A minibinder for an archaeal DUF2240 family protein

The starting design is a 63-residue helical minibinder that rests its second and third helices against the target, a DUF2240 family protein from Archaea, or possibly one domain of it.

Target: MTSELEVALAQVFAKKGKGELAEKEFVFAASFDLRWFTPKEAQRLLDIGIESELLVLDGDKVKPTFDHRSVKAPSGYKPSPELLRSPTRPKGMFLKLVDKISAEKEVPAKKVISEVNTIQDRMGVETEVAVLIVARSYGIDVGKYLDEIEEGIATRYKKK

Starting design: SRVERAFEVIDELVEEAGDERLKRYRGLLKMQVEIKMKENPDYTLEDVVEFFRKFVEEVEKPN

Backbone model:
């Protein structure tokens, strides 16, 4: 399952023809080379990619965590401006757990997301907590994700 | 502070439950309650207890 964020990030690396980029190279590619965004917005895209765990920062280099070379985009693709709006919840851990539940229990990801939204509405919890509860209800051991979830929430809370 | 008192309540509830599986959620529960209290000045310690009980119910449900 490929998100628009994955498509956009893959196109940045495809534009440069590299599997890794310096932070400044990423910003330049998304702003000046592709002409999608201002440099500030391109920095925002980079930050969102890292927060979503679709990019990893290793020193001053940024690398995709997914098979970006297999991701295809329509001719003339430009990302929606809405891509840069920060969700109220990090997408990396959320999507990782949704995909895990879907694959392990053979349920459509759309159904899993619906159940997550139900829990979130009922309990008023962060998205990562809701998806953890849903995973647990399916009998999936979520213990190994707890530290990542706590770090993700803590990071987001500090920014506010 | 309200938050520190809420953390104490969560620690007490986790210890009273005596379930090792619940102990691993302690940090997550504290963070979630802290967020709720900062977003809602009227969030009470009774609300903390109710949230804990609902969380335990959801986590303990069979699939």
């Amino acid at each position: 399952m490929t998100s628009e964020l994955e498509v956009a990030l893959a196109q940045v690396f495809a534009k440069k023809g590299k599997g890794e980029l310096a932070e400044k190279e990423f910003v330049f590619a998304a702003s000046f080379d592709l002409r999608w965004f201002t440099p500030k917005e391109a920095q925002r895209l980079l930050d969102i990619g890292i927060e979503s765990e679709l990019l990893v920062l290793d020193g001053d280099k940024v690398k995709p965590t997914f098979d970006h070379r297999s991701v295809k985009a329509p001719s003339g693709y430009k990302p929606s401006p809405e891509l840069l709006r920060s969700p109220t919840r990090p997408k990396g851990m959320f999507l990782k757990l949704v995909d895990k539940i879907s694959a392990e229990k053979e349920v459509p990801a759309k159904k899993v997301i619906s159940e997550v939204n139900t829990i979130q509405d009922r309990m008023g919890v962060e998205t990562e907590v809701a998806v953890l509860i849903v995973a647990r209800s399916y009998g999936i051991d979520v213990g190994k994700y707890l530290d990542e979830i706590e770090e993700g929430i803590a990071t987001r809370y500090k920014k506010k | 502070s309200r938050v520190e008192r809420a953390f104490e309540v969560i620690d007490e509830l986790v210890e009273e439950a005596g379930d090792e599986r619940l102990k691993r959620y302690r940090g997550l529960l504290k963070m979630q309650v802290e967020i709720k209290m900062k977003e809602n000045p009227d969030y009470t310690l009774e609300d903390v207890v109710e949230f804990f009980r609902k969380f335990v119910e959801e986590v303990e449900k069979p699939n």

Binder helix 2 runs from target L132 and L146, past E150, to Y157. Helix 3 covers target M123, V125 and I133, and the binder's tail reaches S137 and Y138. All structures and binding effects here are computed, not measured. Each variant is made from the template, the best design so far, and compared with it. Replacements are always in the binder.

1. Q: What does N63→Q do in the tail? A: Predicted binding is essentially unchanged. N63 lies against target S137 and Y138 and hydrogen-bonds to their backbones, whereas the longer glutamine only grazes S137. Those contacts seem to matter little. The template stays.

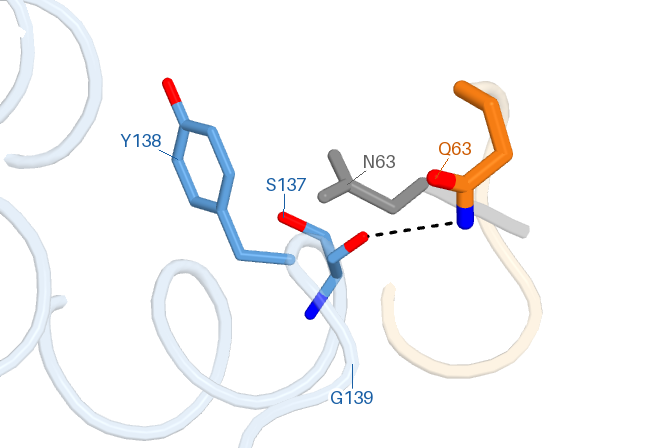
N63→Q near target S137, Y138 and G139, with the old side chain gray, the new one orange and target residues blue. In every panel, a dashed line is a polar contact in that particular model; some don't hold up in repeat predictions, and the text doesn't count them.

2. Q: How do F51→D and E58→R fare in helix 3? A: The variant underperforms badly in silico, with no reliable binding pose. F51 covers target M123 and V125, and E58 forms a salt bridge with target R122. Burying a carboxylate or setting arginine against arginine could each be costly, and both replacements are dropped.

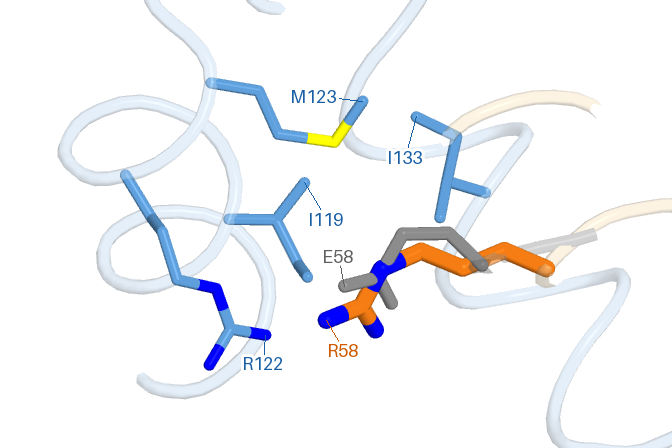
E58→R with target I119, R122, M123 and I133.

3. Q: What comes of K36→N with F55→L? A: The predicted effect is neutral, so the template stands. N36 loses the lysine's hydrogen bonds to the backbone of target M123 and G124. L55 keeps the contact with target I133 and adds M123, while binder E58 reaches target I119. Gains in packing may offset the lost bonds.

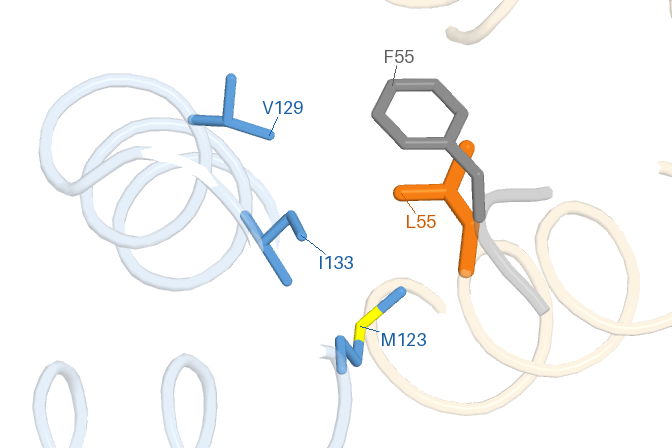
F55→L with target M123, V129 and I133.

4. Q: What about L28→Y and K38→Y in helix 2? A: This is expected to be a far weaker binder and is set aside. The model cannot place it with confidence. In the template, L28 fits against target V129 and E150, and K38 hydrogen-bonds to target Y157. Tyrosine may be too bulky for the leucine's site, though either replacement could be responsible.

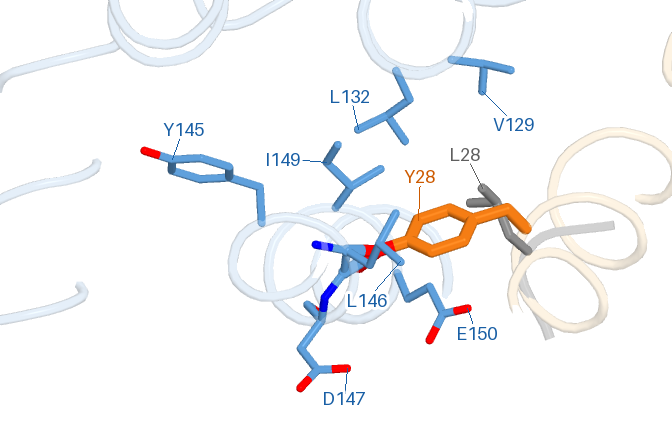
L28→Y among target V129, L132, L146, I149 and E150.

5. Q: Do E39→Q and P62→D change anything? A: The variant performs about like the template in silico and is not kept. Q39 removes a negative charge near target E126, while D62 gives up the proline's faint contact with target S137. Relieving that repulsion brings no evident net gain in this pairing.

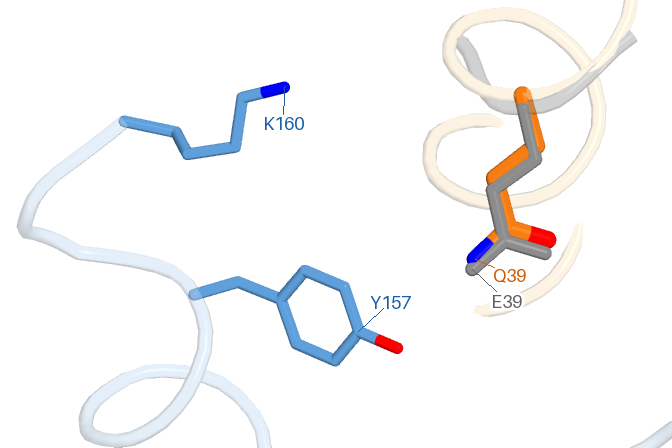
E39→Q with target Y157 and K160.

6. Q: What follows from R24→F and L28→R? A: The predicted effect is strongly negative, and no dependable pose emerges. Phenylalanine cannot reproduce the salt bridge from R24 to target D141, and arginine brings charge to where L28 meets target V129. As in variant 4, a compact hydrophobic side chain may be needed at 28, but neither variant isolates it. The template is retained.

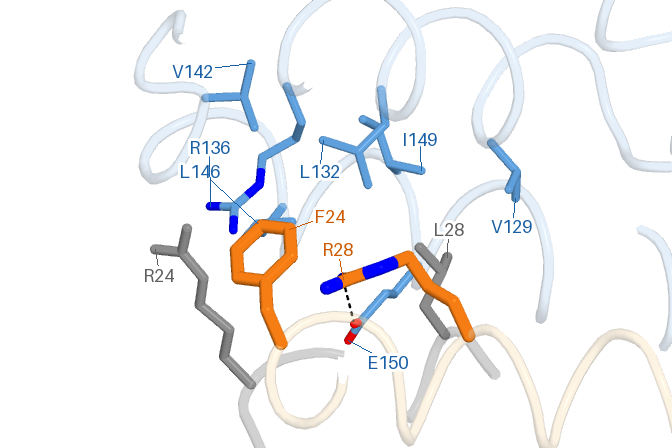
L28→R and R24→F with target V129, L132, R136, L146 and E150.

7. Q: How does M31→Q with K38→R compare? A: It outperforms the template in silico and takes its place. M31 lies against target E150, I153 and A154; glutamine holds on to E150 and I153 and adds a hydrogen bond to the E150 backbone. R38 loses the lysine's hold on target Y157, and binder E39 no longer sits near target E126. The new bond is a plausible source of the gain, though the replacements come together.

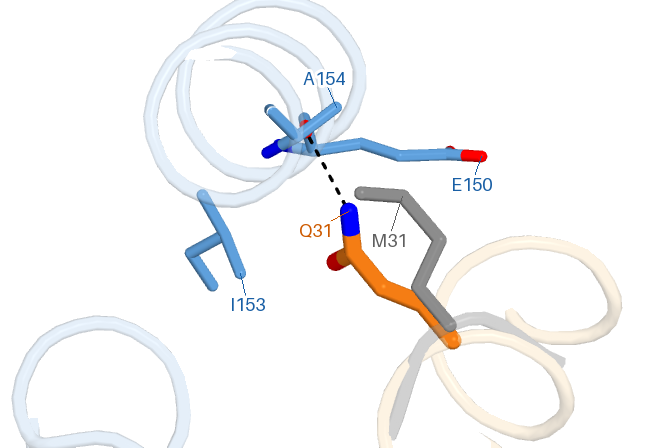
M31→Q with target E150, I153 and A154.

8. Q: Does E57→Q matter in helix 3? A: It makes no appreciable difference to predicted binding. Neither side chain touches the target consistently here, which may be why the charge is dispensable. E57 stays.

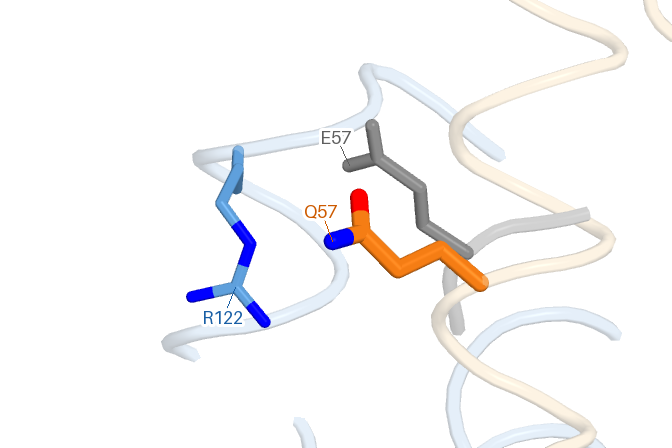
E57→Q with target R122.

9. Q: What happens with Q31→Y and N63→Q? A: The pair is computed to be unfavorable and is discarded. Y31 touches target E150 and A154 but loses I153 and the backbone hydrogen bond. Q63 gives up a hydrogen bond to target R136. Since N63→Q alone is neutral in variant 1, the tyrosine is the likelier cause.

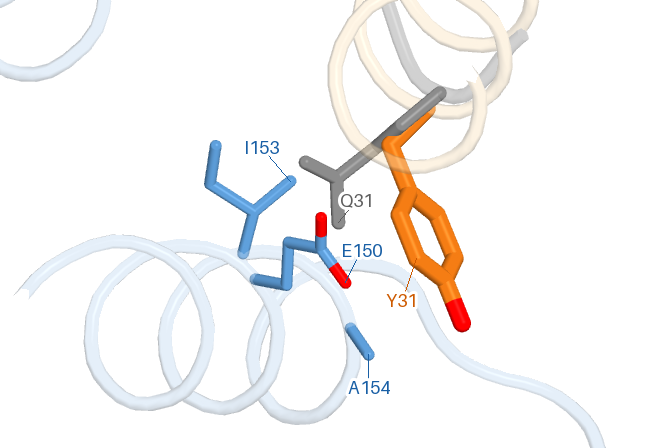
Q31→Y with target E150, I153 and A154.

10. Q: What is the effect of K36→P? A: The variant is predicted to bind more weakly, so K36 remains. Proline loses the hydrogen bonds to the backbone of target M123 and G124, and binder Q32 slips off target V125. Variant 3 loses the same bonds with no net cost, so proline's tendency to distort a helix probably contributes.

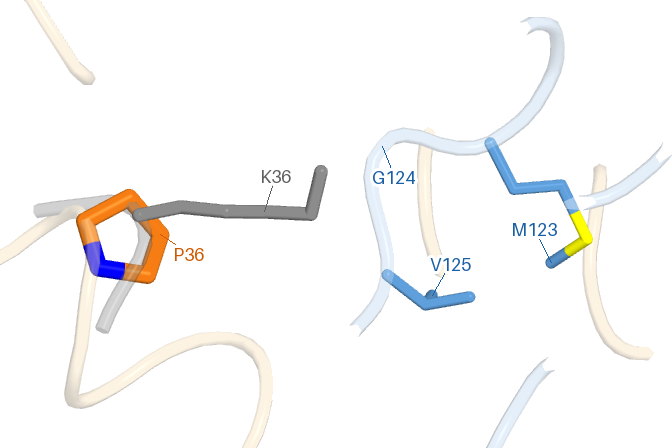
K36→P with target M123, G124 and V125.

11. Q: And V56→A in helix 3? A: The predicted effect is positive, and this becomes the template. Neither residue makes lasting contact with the target, but binder K61 gains a backbone hydrogen bond with target R136. Alanine favors helices and may let the end of this one settle differently, an indirect explanation at best.

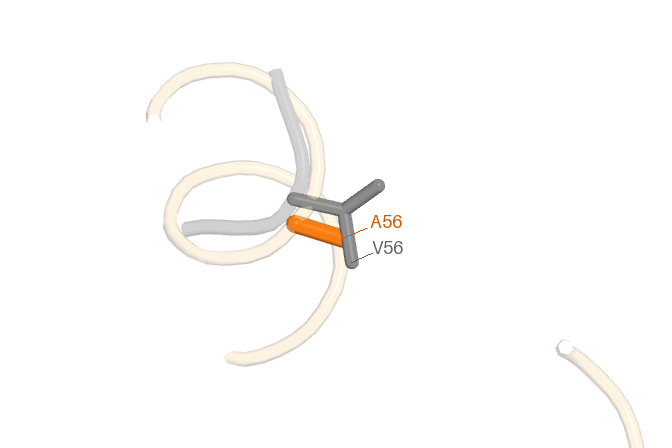
V56→A, with no target residue close enough to be drawn.

12. Q: What does the reversion Q31→M show? A: It underperforms in silico and is not adopted. Methionine touches target E150 and I153 just as glutamine does, but cannot hydrogen-bond to the E150 backbone. A salt bridge that binder E57 makes with target R122 in this template also disappears. This single replacement isolates glutamine's advantage and suggests that its amide is what counts.

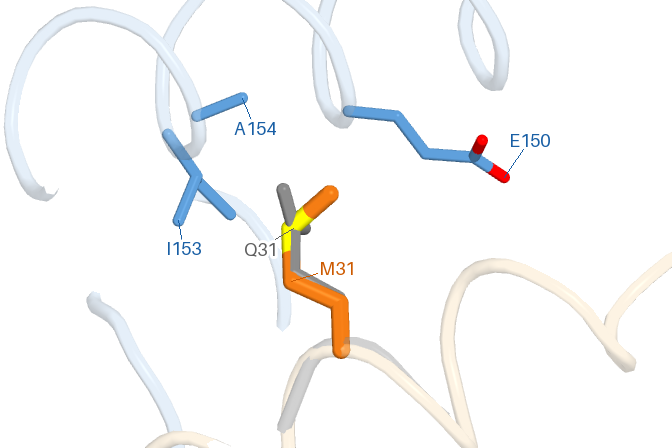
Q31→M with target E150, I153 and A154.

13. Q: How do Q31→R and E39→D perform? A: The result is expected to be a weaker binder, and the template holds. Despite its opposite charge, R31 forms no salt bridge with target E150, resting on I153 and A154 instead. The shorter D39 loses the hydrogen bond that E39 makes to target Y157 in the template. Either loss could matter.

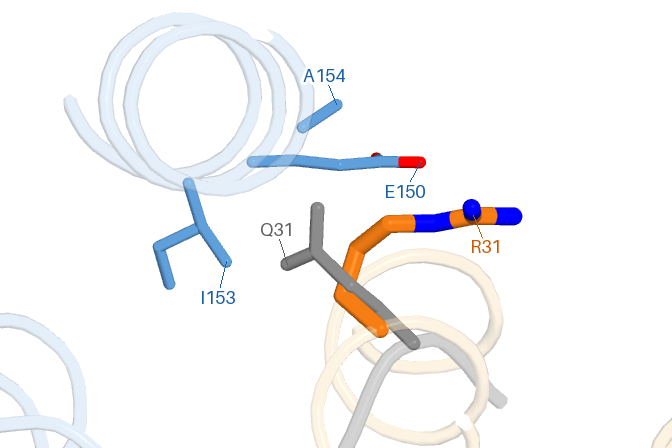
Q31→R with target E150, I153 and A154.

14. Q: What do E60→Y and N63→Y bring to the C-terminal end? A: Their predicted effect is negative, and neither is kept. Y60 loses a glancing contact with target R136, while Y63 spreads over target R136, S137 and G139, where N63 rests only on G139. The contacts do not explain the decline.

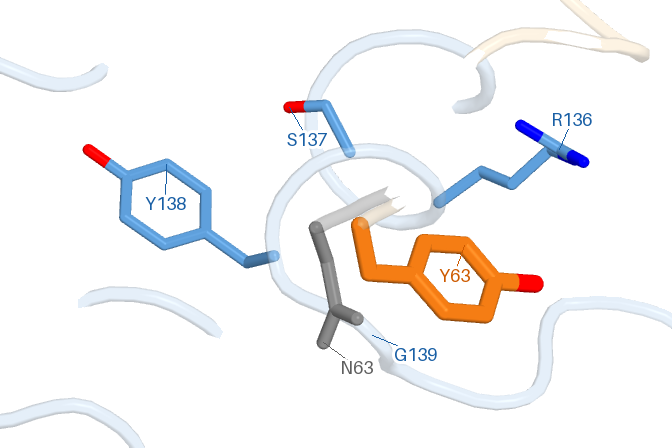
N63→Y with target R136, S137, Y138 and G139.

15. Q: What if Q31→L is combined with I35→Q? A: The variant is predicted to bind more weakly, leaving the template in place. L31 covers target E150, I153 and A154 without the backbone hydrogen bond, and Q35 offers target Y157 a more polar partner than isoleucine. The salt bridge from binder R24 to target D141 also goes. The result fits a preference for glutamine at 31, though Q35 may share the cost.

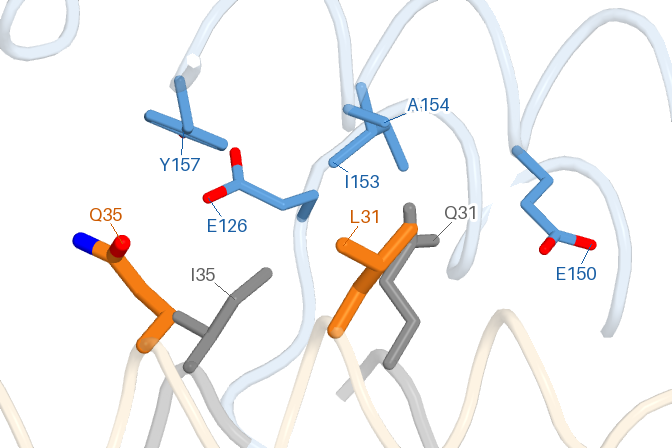
Q31→L and I35→Q with target E126, E150, I153, A154 and Y157.

16. Q: Does E8→R in helix 1 have an effect? A: The charge reversal is computed to be neutral and is not carried forward. Position 8 lies away from the target with either side chain, which probably explains the indifference.

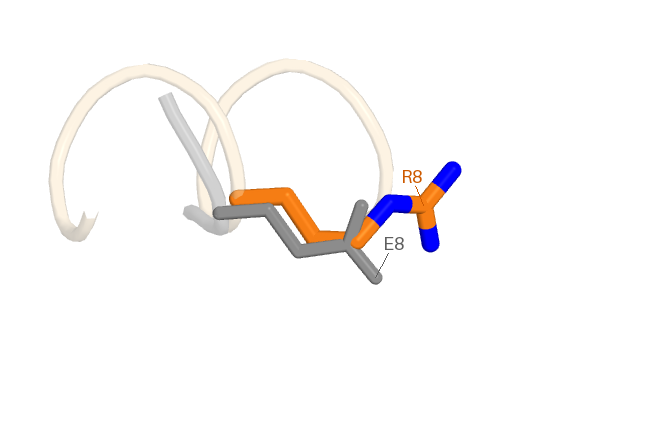
E8→R, with no target residue within drawing range.

17. Q: How do V14→L and E60→R turn out? A: The variant is predicted to bind much more tightly and becomes the template. Neither L14 in helix 1 nor R60 in helix 3 engages the target steadily. Elsewhere, binder E58 gains contact with target I119, N63 settles against target R136 and hydrogen-bonds to its backbone, and binder R21 no longer sits near that arginine's like charge. A subtle adjustment of the binder's fold may be responsible, but neither replacement can be credited alone.

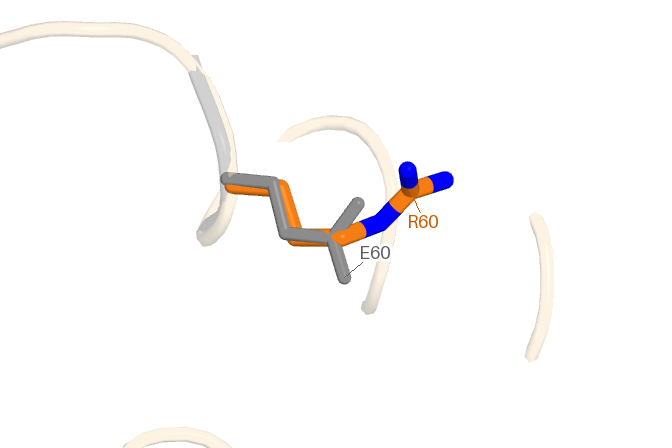
E60→R, with no target residue near enough to appear.

The best design overall is variant 17, which carries V14→L, M31→Q, K38→R, V56→A and E60→R. It far outperforms the starting design in silico, and its interface is predicted with confidence.

Final design: SRVERAFEVIDELLEEAGDERLKRYRGLLKQQVEIKMRENPDYTLEDVVEFFRKFAEEVRKPN

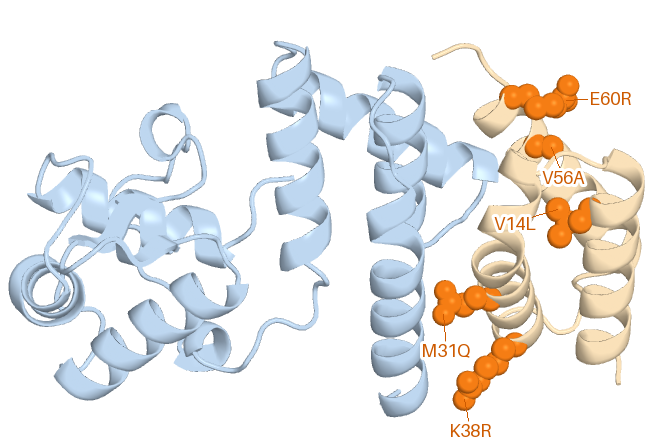
The final complex, with the target pale blue, the binder pale orange and side chains that differ from the start as orange spheres.

What does this target want from a binder? The predictions favor hydrophobic side chains on its nonpolar patches: binder Y25 on target L132 and L146, F51 on M123 and V125, phenylalanine or perhaps leucine at 55 on I133, and I35 on Y157. They also favor polar groups that reach the target's backbone. The clearest case is glutamine at 31, bonded to target E150, while binder Q32 and K36 bond to the loop around target G124 to E126. Binder E58 supplies an acidic partner for target R122, and the binder's C-terminal end gathers around target R136. Positions outside the interface deserve attention too, as alanine at 56 and the pairing of L14 with R60 show.

The predictions disfavor proline at 36 and methionine at 31. On the less certain evidence of paired replacements, they also argue against tyrosine, arginine or leucine at 31, large or charged substitutes for L28, and combining an acid at 51 with a base at 58.